Researcher: A protease cleft is built to hold a peptide, so a binder has to satisfy polar backbone groups while fitting side chains against nonpolar surfaces, all in competition with water. Here the target is staphopain B, a cysteine protease of Staphylococcus aureus, and the design is an 89-residue minibinder.

The target sequence is: DQVQYENTLKNFKIREQQFDNSWCAGFSMAALLNATKNTDTYNAHDIMRTLYPEVSEQDLPNCATFPNQMIEYGKSQGRDIHYQEGVPSYNQVDQLTKDNVGIMILAQSVSQNPNDPHLGHALAVVGNAKINDQEKLIYWNPWDTELSIQDADSSLLHLSFNRDYNWYGSMIGY

The starting binder is: GLEEAVREIEELLEEVKRDHGAKSYRIEVFDSDGFRVIAVDVDIPDEDQAYKAFIRLNALKKRIERENPGIQVRFVLPETENPFDVLFQ

Predicted complex (target, then binder):
């Protein structure tokens, strides 16, 4: 593969991995805030504890995240978060990433069975690239220890464990 | 087994109606990816009550899945046109 251009959040690092908990948004926000604030002090546990201050440690892994909590948490950390429908364009990701602005992916599982419920999952945009003349977005799935790429403007995410998700929206501003 | 898991889920859902104001729920059972899936959507209008209820629901899900390796349990909010009516796990 020929990498012709690559632009990523300068300080993005994978420091955690989601396992057996409901914290995908916590992992994603922690990674984005660490990157855009050039720090290492955020982690998923502490974010989820902040969202649920009175929940026992035994129950905290069962806590999920609602979109309003994503916005309110960002605000509590000095970030003005807004929702944007769909997949941000290649050029938008390029500009936001250059401006050190974090983007969280809001996705829902896809199934050919119409009775199968759509499970929500949150992921982190890392940046964009041009590879073999094709525009790509780079993202981190908290399930994984490596980054992933996808064609720009495609809303279909082929995630690990053979799970397809639809990138239906984005939280911008981390 | 499956019958017992569904019964336990229904019992907890009736408590969620009482304790957290759930208006309705729907249970579907189907096969997917080698698992028997018990899929449940739960309509809890009050967001503050919904997050409390889902802590209890997810705890039951984990216990059922641990005790029944071939069963998956999925608790979700009902689908709406509002993109904020999604639970992220």
């Amino acid at each position: 593969d020929q990498v012709q251009y690559e632009n990523t959040l300068k300080n993005f690092k994978i420091r955690e991995q989601q396992f057996d908990n409901s914290w995908c948004a916590g992992f994603s926000m922690a990674a984005l805030l660490n990157a855009t604030k050039n720090t290492d002090t955020y982690n998923a546990h502490d974010i989820m504890r902040t969202l649920y201050p009175e929940v026992s440690e035994q129950d905290l892994p069962n806590c999920a995240t609602f979109p309003n909590q994503m916005i309110e948490y960002g605000k509590s950390q000095g970030r003005d978060i807004h929702y944007q429908e769909g997949v941000p364009s290649y050029n938008q990701v390029d500009q936001l990433t250059k401006d050190n602005v974090g983007i969280m992916i809001l996705a829902q599982s896809v199934s050919q069975n119409p009775n199968d419920p759509h499970l929500g999952h949150a992921l982190a945009v890392v940046g964009n690239a041009k590879i073999n003349d094709q525009e790509k977005l780079i993202y981190w799935n908290p399930w994984d220890t490596e980054l992933s790429i996808q064609d720009a403007d495609s809303s279909l995410l082929h995630l690990s464990f053979n799970r397809d998700y639809n990138w239906y929206g984005s939280m911008i501003g981390y | 087994g499956l019958e017992e898991a569904v019964r336990e889920i229904e019992e907890l859902l009736e408590e969620v109606k009482r304790d957290h104001g759930a208006k309705s729920y729907r249970i579907e059972v189907f096969d997917s990816d080698g698992f028997r899936v018990i899929a449940v959507d739960v309509d809890i209008p009050d967001e503050d009550q919904a997050y409390k209820a889902f802590i209890r629901l997810n705890a039951l899900k984990k216990r059922i899945e641990r005790e029944n390796p071939g069963i998956q349990v999925r608790f979700v909010l009902p689908e709406t046109e509002n993109p904020f009516d999604v639970l992220f796990q």

Modeller: However plausible, the structures and binding effects discussed here are only predictions, not measurements. Every mutation is in the binder, and each variant is made from and compared with the incumbent, the best design so far.

Researcher: Take p.Val86Trp + p.Gln89Asp, in the binder's C-terminal tail. Val86 rests on target Gln108. Gln89 touches target Ser22 and Ala64, and its backbone hydrogen-bonds to Gln18 and Gly120.

Modeller: This is expected to be a far weaker binder, so the start remains the incumbent. The variant cannot be placed reliably on the target, which leaves no contacts to interpret and neither mutation singled out.

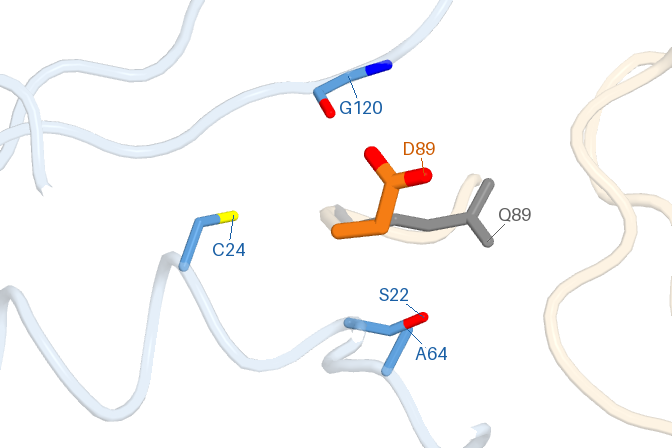
Close-up of p.Gln89Asp, with the old side chain gray, the new one orange, and target Ser22, Cys24, Ala64 and Gly120 blue. These views use one predicted model apiece and draw its polar contacts as dashes; the text goes by what most predictions agree on, which may be fewer bonds.

Researcher: What about p.Tyr51Lys + p.Gln72Glu? Tyr51, in helix 2, lies against target Tyr52 and Phe66, while Gln72, in strand 3, has no lasting partner.

Modeller: A far stronger binder is expected, and it becomes the incumbent. Lys51 keeps both aromatic neighbours and also reaches target Gln69. Glu72 forms a salt bridge with target Arg163, although binder Arg74 now sits near that like charge. Lysine's flexible chain may suit this partly polar surface, but the gain belongs to the pair.

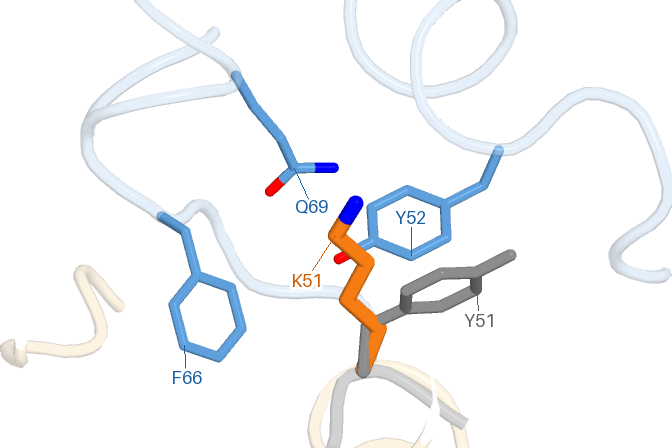
The p.Tyr51Lys site beside target Tyr52, Phe66 and Gln69.

Researcher: And p.Glu72Asp, shortening the acid that pairs with target Arg163?

Modeller: Expected binding is about the same, and Glu72 stays. Aspartate loses the salt bridge, presumably for lack of reach. That suggests the bridge contributes little, and points indirectly to Lys51 in the earlier pair.

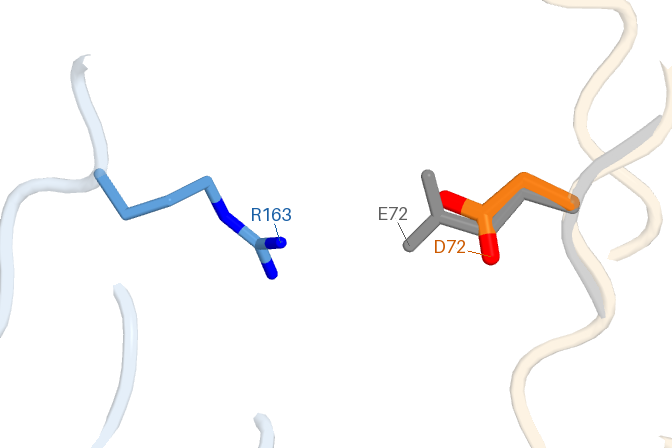
The p.Glu72Asp site with target Arg163.

Researcher: Consider p.Phe88Met + p.Gln89Glu. In the tail, Phe88 sits among target Pro67, Met70, Leu106, Gly120, His121, Ala122 and Tyr168, its backbone bonded to Thr65. Gln89 lies against target Ser22 and Ala64.

Modeller: That variant is expected to be a weaker binder. The backbone hydrogen bonds survive, but Met88 loses target Pro67 and Glu89 loses target Ala64. Methionine may fill the pocket less well than a ring, or the new charge may be unwelcome; the two effects cannot be separated.

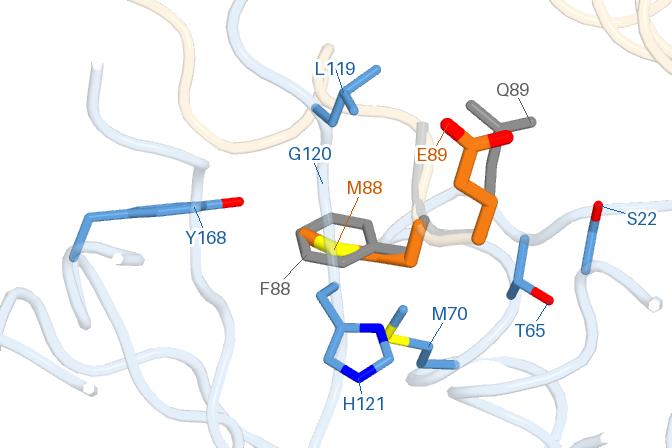
View of p.Phe88Met + p.Gln89Glu among target Ser22, Thr65, Met70, His121 and Tyr168.

Researcher: In strand 1, Glu28 leans on target Asn115. What does p.Glu28Asn do?

Modeller: It is expected to be a comparable binder and is not kept. Asn28 touches the same residue, so this contact seems not to need a charge.

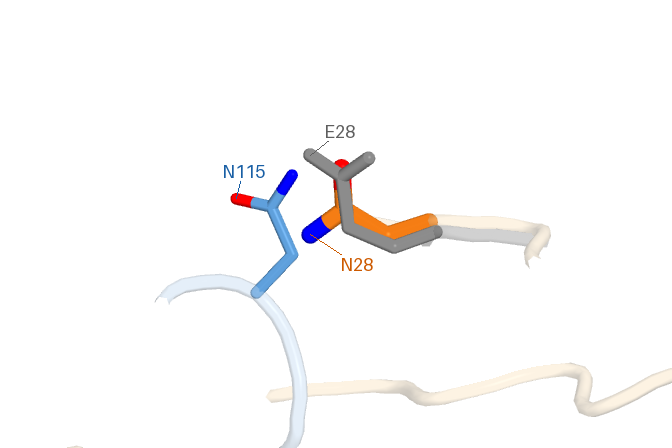
The p.Glu28Asn site beside target Asn115.

Researcher: Glu47, in helix 2, touches target Phe66. How does p.Glu47Gln fare?

Modeller: The expectation is a slightly stronger binder, which takes over as incumbent. Gln47 still touches Phe66, while binder Val86 gains target Tyr168 and binder Leu87 gains target Thr65. The tail may settle a little better, though the local contact offers no explanation.

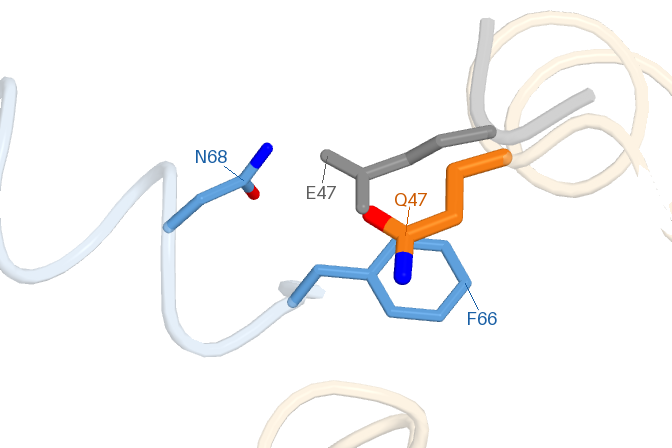
View of p.Glu47Gln with target Phe66 and Asn68.

Researcher: Then p.Gln47Asp, replacing that amide beside target Phe66 with a short acid?

Modeller: Neither a stronger nor a weaker binder is expected, so Gln47 remains. Asp47 also touches Phe66. Since an acid does about as well, charge removal is a doubtful explanation for the previous small gain.

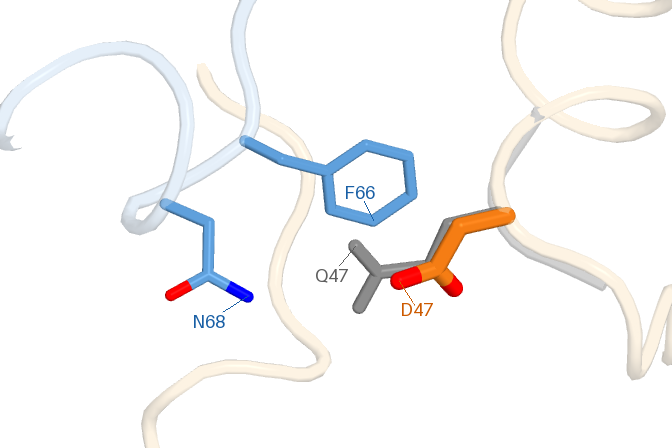
View of p.Gln47Asp with target Phe66 and Asn68.

Researcher: What of p.Val86Trp alone? Val86 now contacts target Gln108 and Tyr168.

Modeller: Predicted binding hardly moves, and valine stays. Trp86 keeps target Gln108 and exchanges Tyr168 for His118, so there appears to be room for bulk. This casts suspicion on Asp89, or the combination, in the first variant, although the background differs.

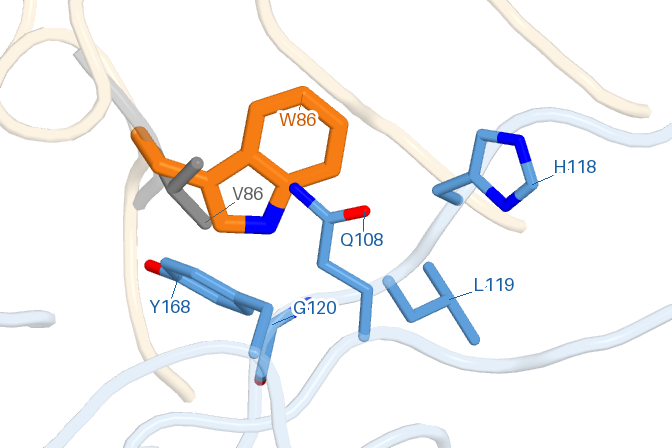
The p.Val86Trp site among target Gln108, His118 and Tyr168.

Researcher: The tail's Phe84 nestles against target Pro67, Asn68, Ile71, Tyr83 and Met171. What follows from p.Phe84Val?

Modeller: It is expected to be a weaker binder. Val84 leaves that whole patch, making backbone hydrogen bonds to target Gln108 and Tyr168 instead. Valine is probably too short to cover the largely nonpolar surface under the ring.

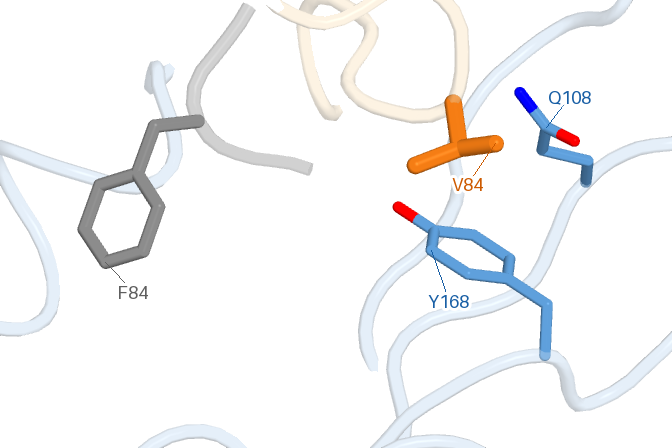
View of p.Phe84Val near target Gln108 and Tyr168, with the old binder laid onto the new pose.

Researcher: And p.Phe84Val + p.Gln89Thr, changing that same ring along with the glutamine on target Ser22?

Modeller: Again a weaker binder is expected. Val84 makes only a backbone bond to target Gln108, whereas Thr89 preserves the glutamine's contacts. Since p.Phe84Val alone has a similar effect, the missing ring could account for this.

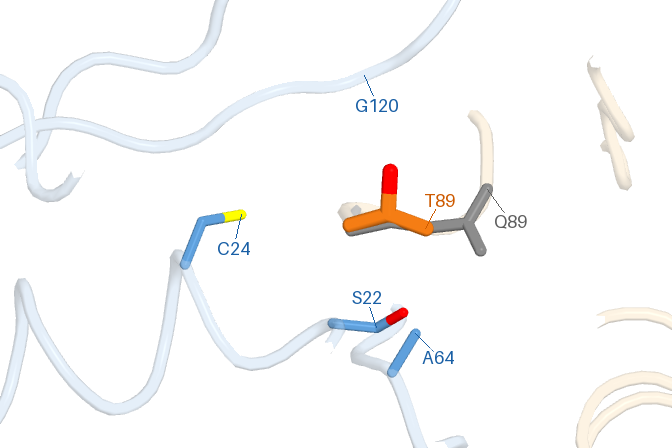
The p.Gln89Thr site with target Ser22, Cys24, Ala64 and Gly120.

Researcher: How about p.Gln47Val + p.Phe84Ile? Gln47 touches target Phe66, and Phe84 covers the patch around target Ile71.

Modeller: This pair is expected to give a far weaker binder. Ile84 holds target Pro67 and Asn68 but misses Ile71, Tyr83 and Met171. Val47 only grazes target Phe66, which binder Ala50 also loses. Thinner packing at both sites is a likely cause, with the shares unknown.

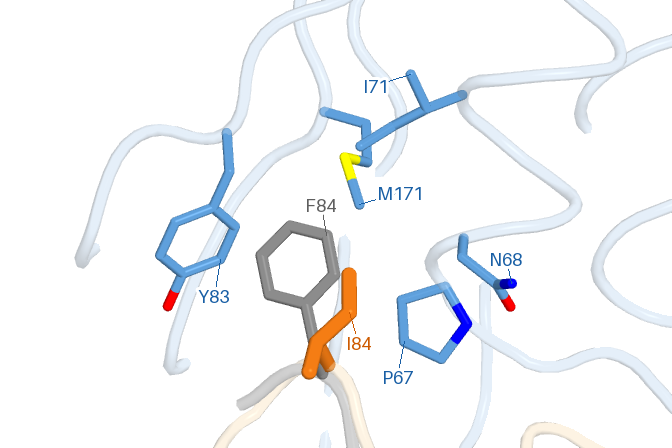
View of p.Phe84Ile against target Pro67, Asn68, Ile71, Tyr83 and Met171.

Researcher: Leu87, in the tail, lies along target Ala64, Thr65 and Phe66. What happens with p.Leu87Thr?

Modeller: A far weaker binder is expected from this mutation alone. Thr87 has a backbone bond to target Gly120 but retains only Phe66 of those packing partners. Binder Asn58 and Lys62 also lose hydrogen bonds to target Ser22 and Asp20, respectively. Leucine's longer, nonpolar side chain probably helps seat both tail and helix.

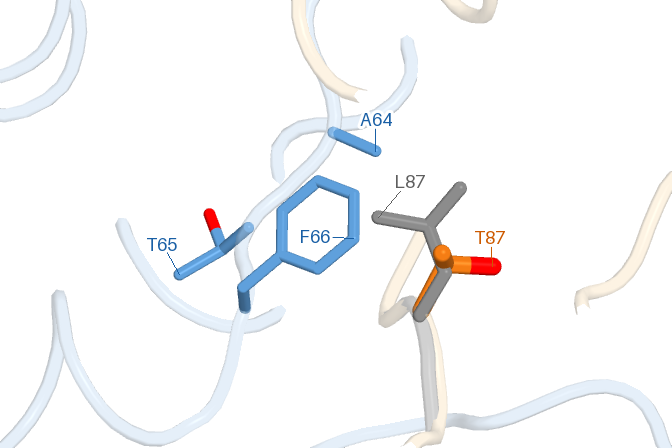
The p.Leu87Thr site beside target Ala64, Thr65 and Phe66.

Researcher: Take p.Gln89Leu. The glutamine touches target Ser22, with backbone bonds to Gln18 and Gly120.

Modeller: It is expected to be a weaker binder. Leu89 keeps target Ser22 and Gly120 but loses the bond to Gln18. A greasy side chain may shift the chain's end in this polar corner.

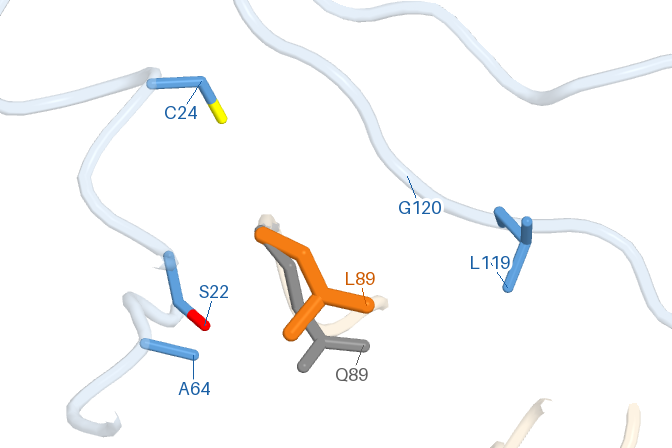
View of p.Gln89Leu with target Ser22, Cys24, Ala64, Leu119 and Gly120.

Researcher: And p.Phe30Lys + p.Gln89Leu? Besides that glutamine, it replaces a strand 1 ring resting on target Asn115 and Asp116.

Modeller: Here the expectation is a far weaker binder. Lys30 forms a salt bridge with target Asp116, and Leu89 adds target Leu119 and a backbone bond to His121 while again lacking Gln18. The drop exceeds that for Leu89 alone, suggesting that in this setting an ion pair cannot replace the ring's packing.

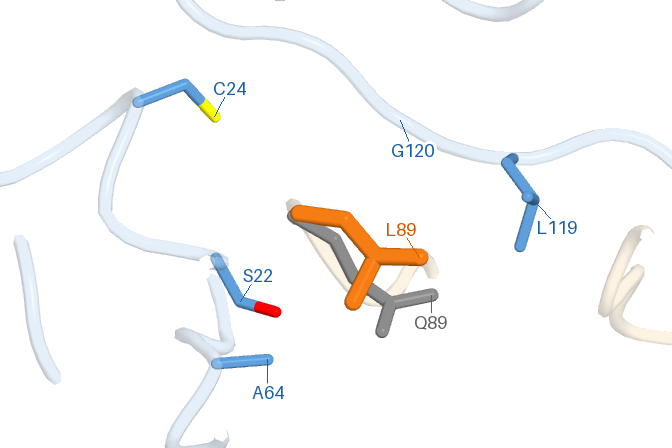
The p.Gln89Leu site in the paired variant, with target Ser22, Cys24, Leu119 and Gly120.

Researcher: Also in strand 1, what of p.Arg26Glu + p.Glu28Ser? Arg26 just brushes target Asn115, and Glu28 rests on it.

Modeller: An equivalent binder is expected, so the incumbent stands. Neither new residue holds a target contact, which implies that these two positions contribute little.

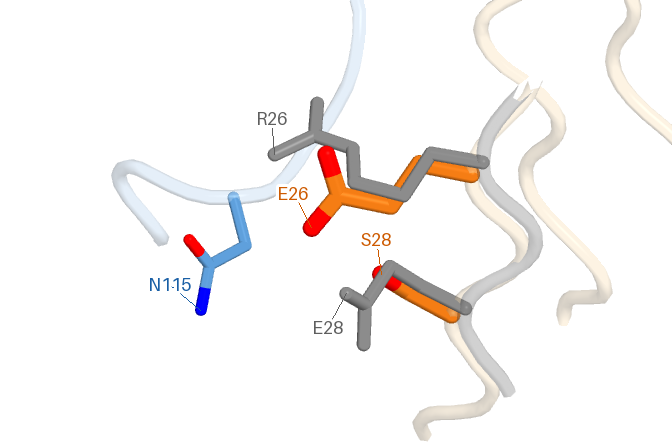
View of p.Arg26Glu + p.Glu28Ser near target Asn115.

Researcher: Val76, in strand 3, presses on target Pro117 and Leu119. How does p.Val76Gly compare?

Modeller: It is expected to be a slightly stronger binder and becomes the incumbent. Gly76 scarcely reaches either residue, but binder Arg26 now hydrogen-bonds to target Asn115, and binder Phe30 meets target Asn113. Removing the side chain may let the sheet settle differently against this target loop.

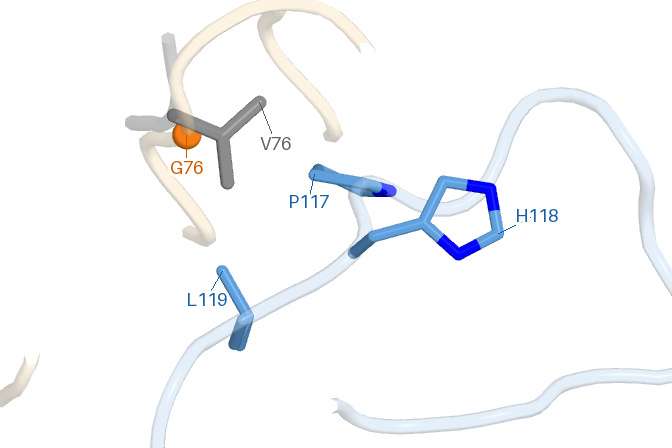
The p.Val76Gly site facing target Pro117, His118 and Leu119.

Researcher: What about p.Asp85Met, where the tail's aspartate only skims target Phe66?

Modeller: Expected binding is essentially unchanged, and Asp85 stays. Methionine makes the same marginal contact, so its extra nonpolar surface probably goes unused.

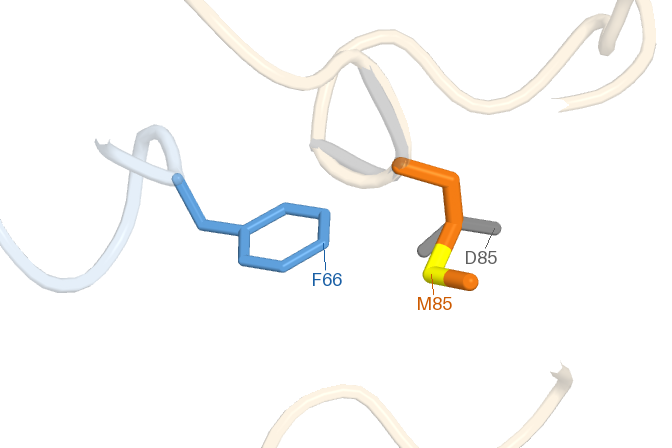
View of p.Asp85Met beside target Phe66.

Researcher: Consider p.Arg7Glu + p.Asp41Ile. Arg7, in helix 1, has no stable target contact, and Asp41, in strand 2, grazes target Pro117.

Modeller: This is expected to be a similar binder and is not carried forward. Glu7 remains without a partner. Ile41 settles onto target Pro117, but binder Ala39 loses that contact and binder Arg26 loses target Asn115, so gains and losses may cancel.

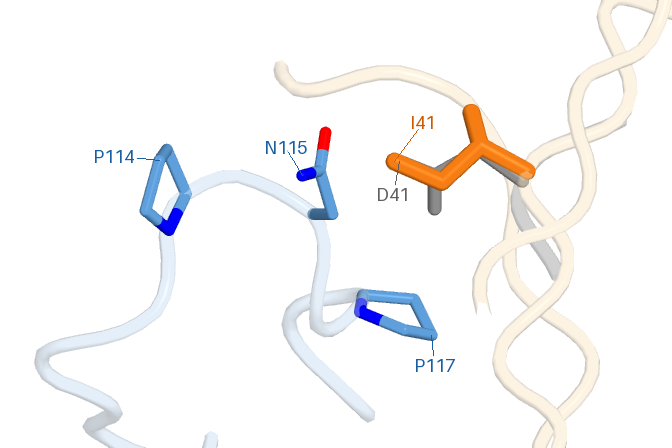
The p.Asp41Ile site with target Pro114, Asn115 and Pro117.

Researcher: And p.Phe88Trp, in the pocket where phenylalanine meets target Met70, Leu106, His121 and their neighbours?

Modeller: A weaker binder is expected. Trp88 keeps those contacts and adds packing against target Thr65, Phe66 and Ala107, yet binder Val86 loses target Tyr168 and binder Leu87 loses target Thr65. The larger ring plausibly fits only by displacing the adjoining tail.

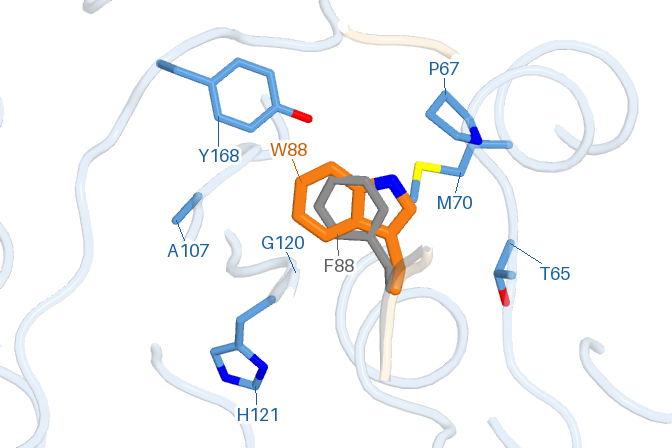
View of p.Phe88Trp among target Thr65, Pro67, Met70, Ala107, His121 and Tyr168.

Researcher: Which design ranks highest overall?

Modeller: The one carrying p.Glu47Gln + p.Tyr51Lys + p.Gln72Glu + p.Val76Gly. It is expected to be a far stronger binder than the start, and its interface is modelled with confidence.

Its sequence is: GLEEAVREIEELLEEVKRDHGAKSYRIEVFDSDGFRVIAVDVDIPDQDQAKKAFIRLNALKKRIERENPGIEVRFGLPETENPFDVLFQ

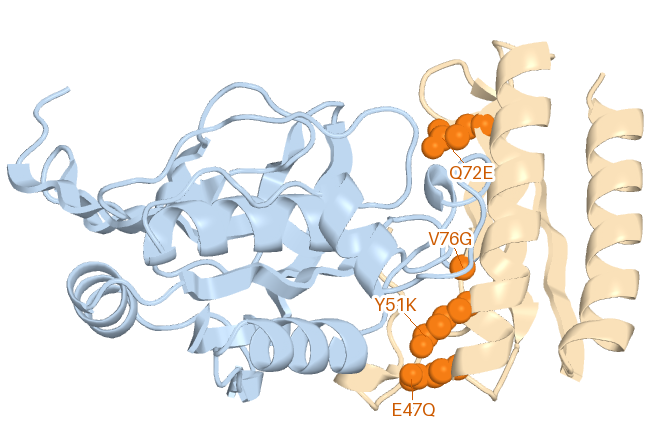
The whole final complex, with the target pale blue, the binder pale orange, and side chains that differ from the start as orange spheres.

Researcher: So what does this target want from a binder?

Modeller: The predictions favor a tail with well-fitted nonpolar side chains: Phe84 on the patch around target Ile71, Leu87 along target Ala64 to Phe66, and Phe88 in the pocket by target Met70. Backbone hydrogen bonds to target Gln18, Thr65 and Gly120 align that tail, which ends in a neutral, polar Gln89.

Beyond the tail, they favor binder Lys51 against target Tyr52, Phe66 and Gln69, together with binder Glu72, whose salt bridge appears dispensable. Binder Gln47 and Gly76 bring slight predicted gains, and Phe30 seems worth keeping. Binder positions 7, 26, 28, 41, 85 and 86 tolerate the substitutions seen in the neutral variants.

The predictions argue against smaller aliphatic residues at binder position 84, threonine at 87, tryptophan at 88 and leucine at 89. Methionine at 88 and acids at 89 are also suspect, though they appear only in pairs. At these anchors, a side chain that fits without disturbing its neighbours appears preferable to one that simply touches more of the target.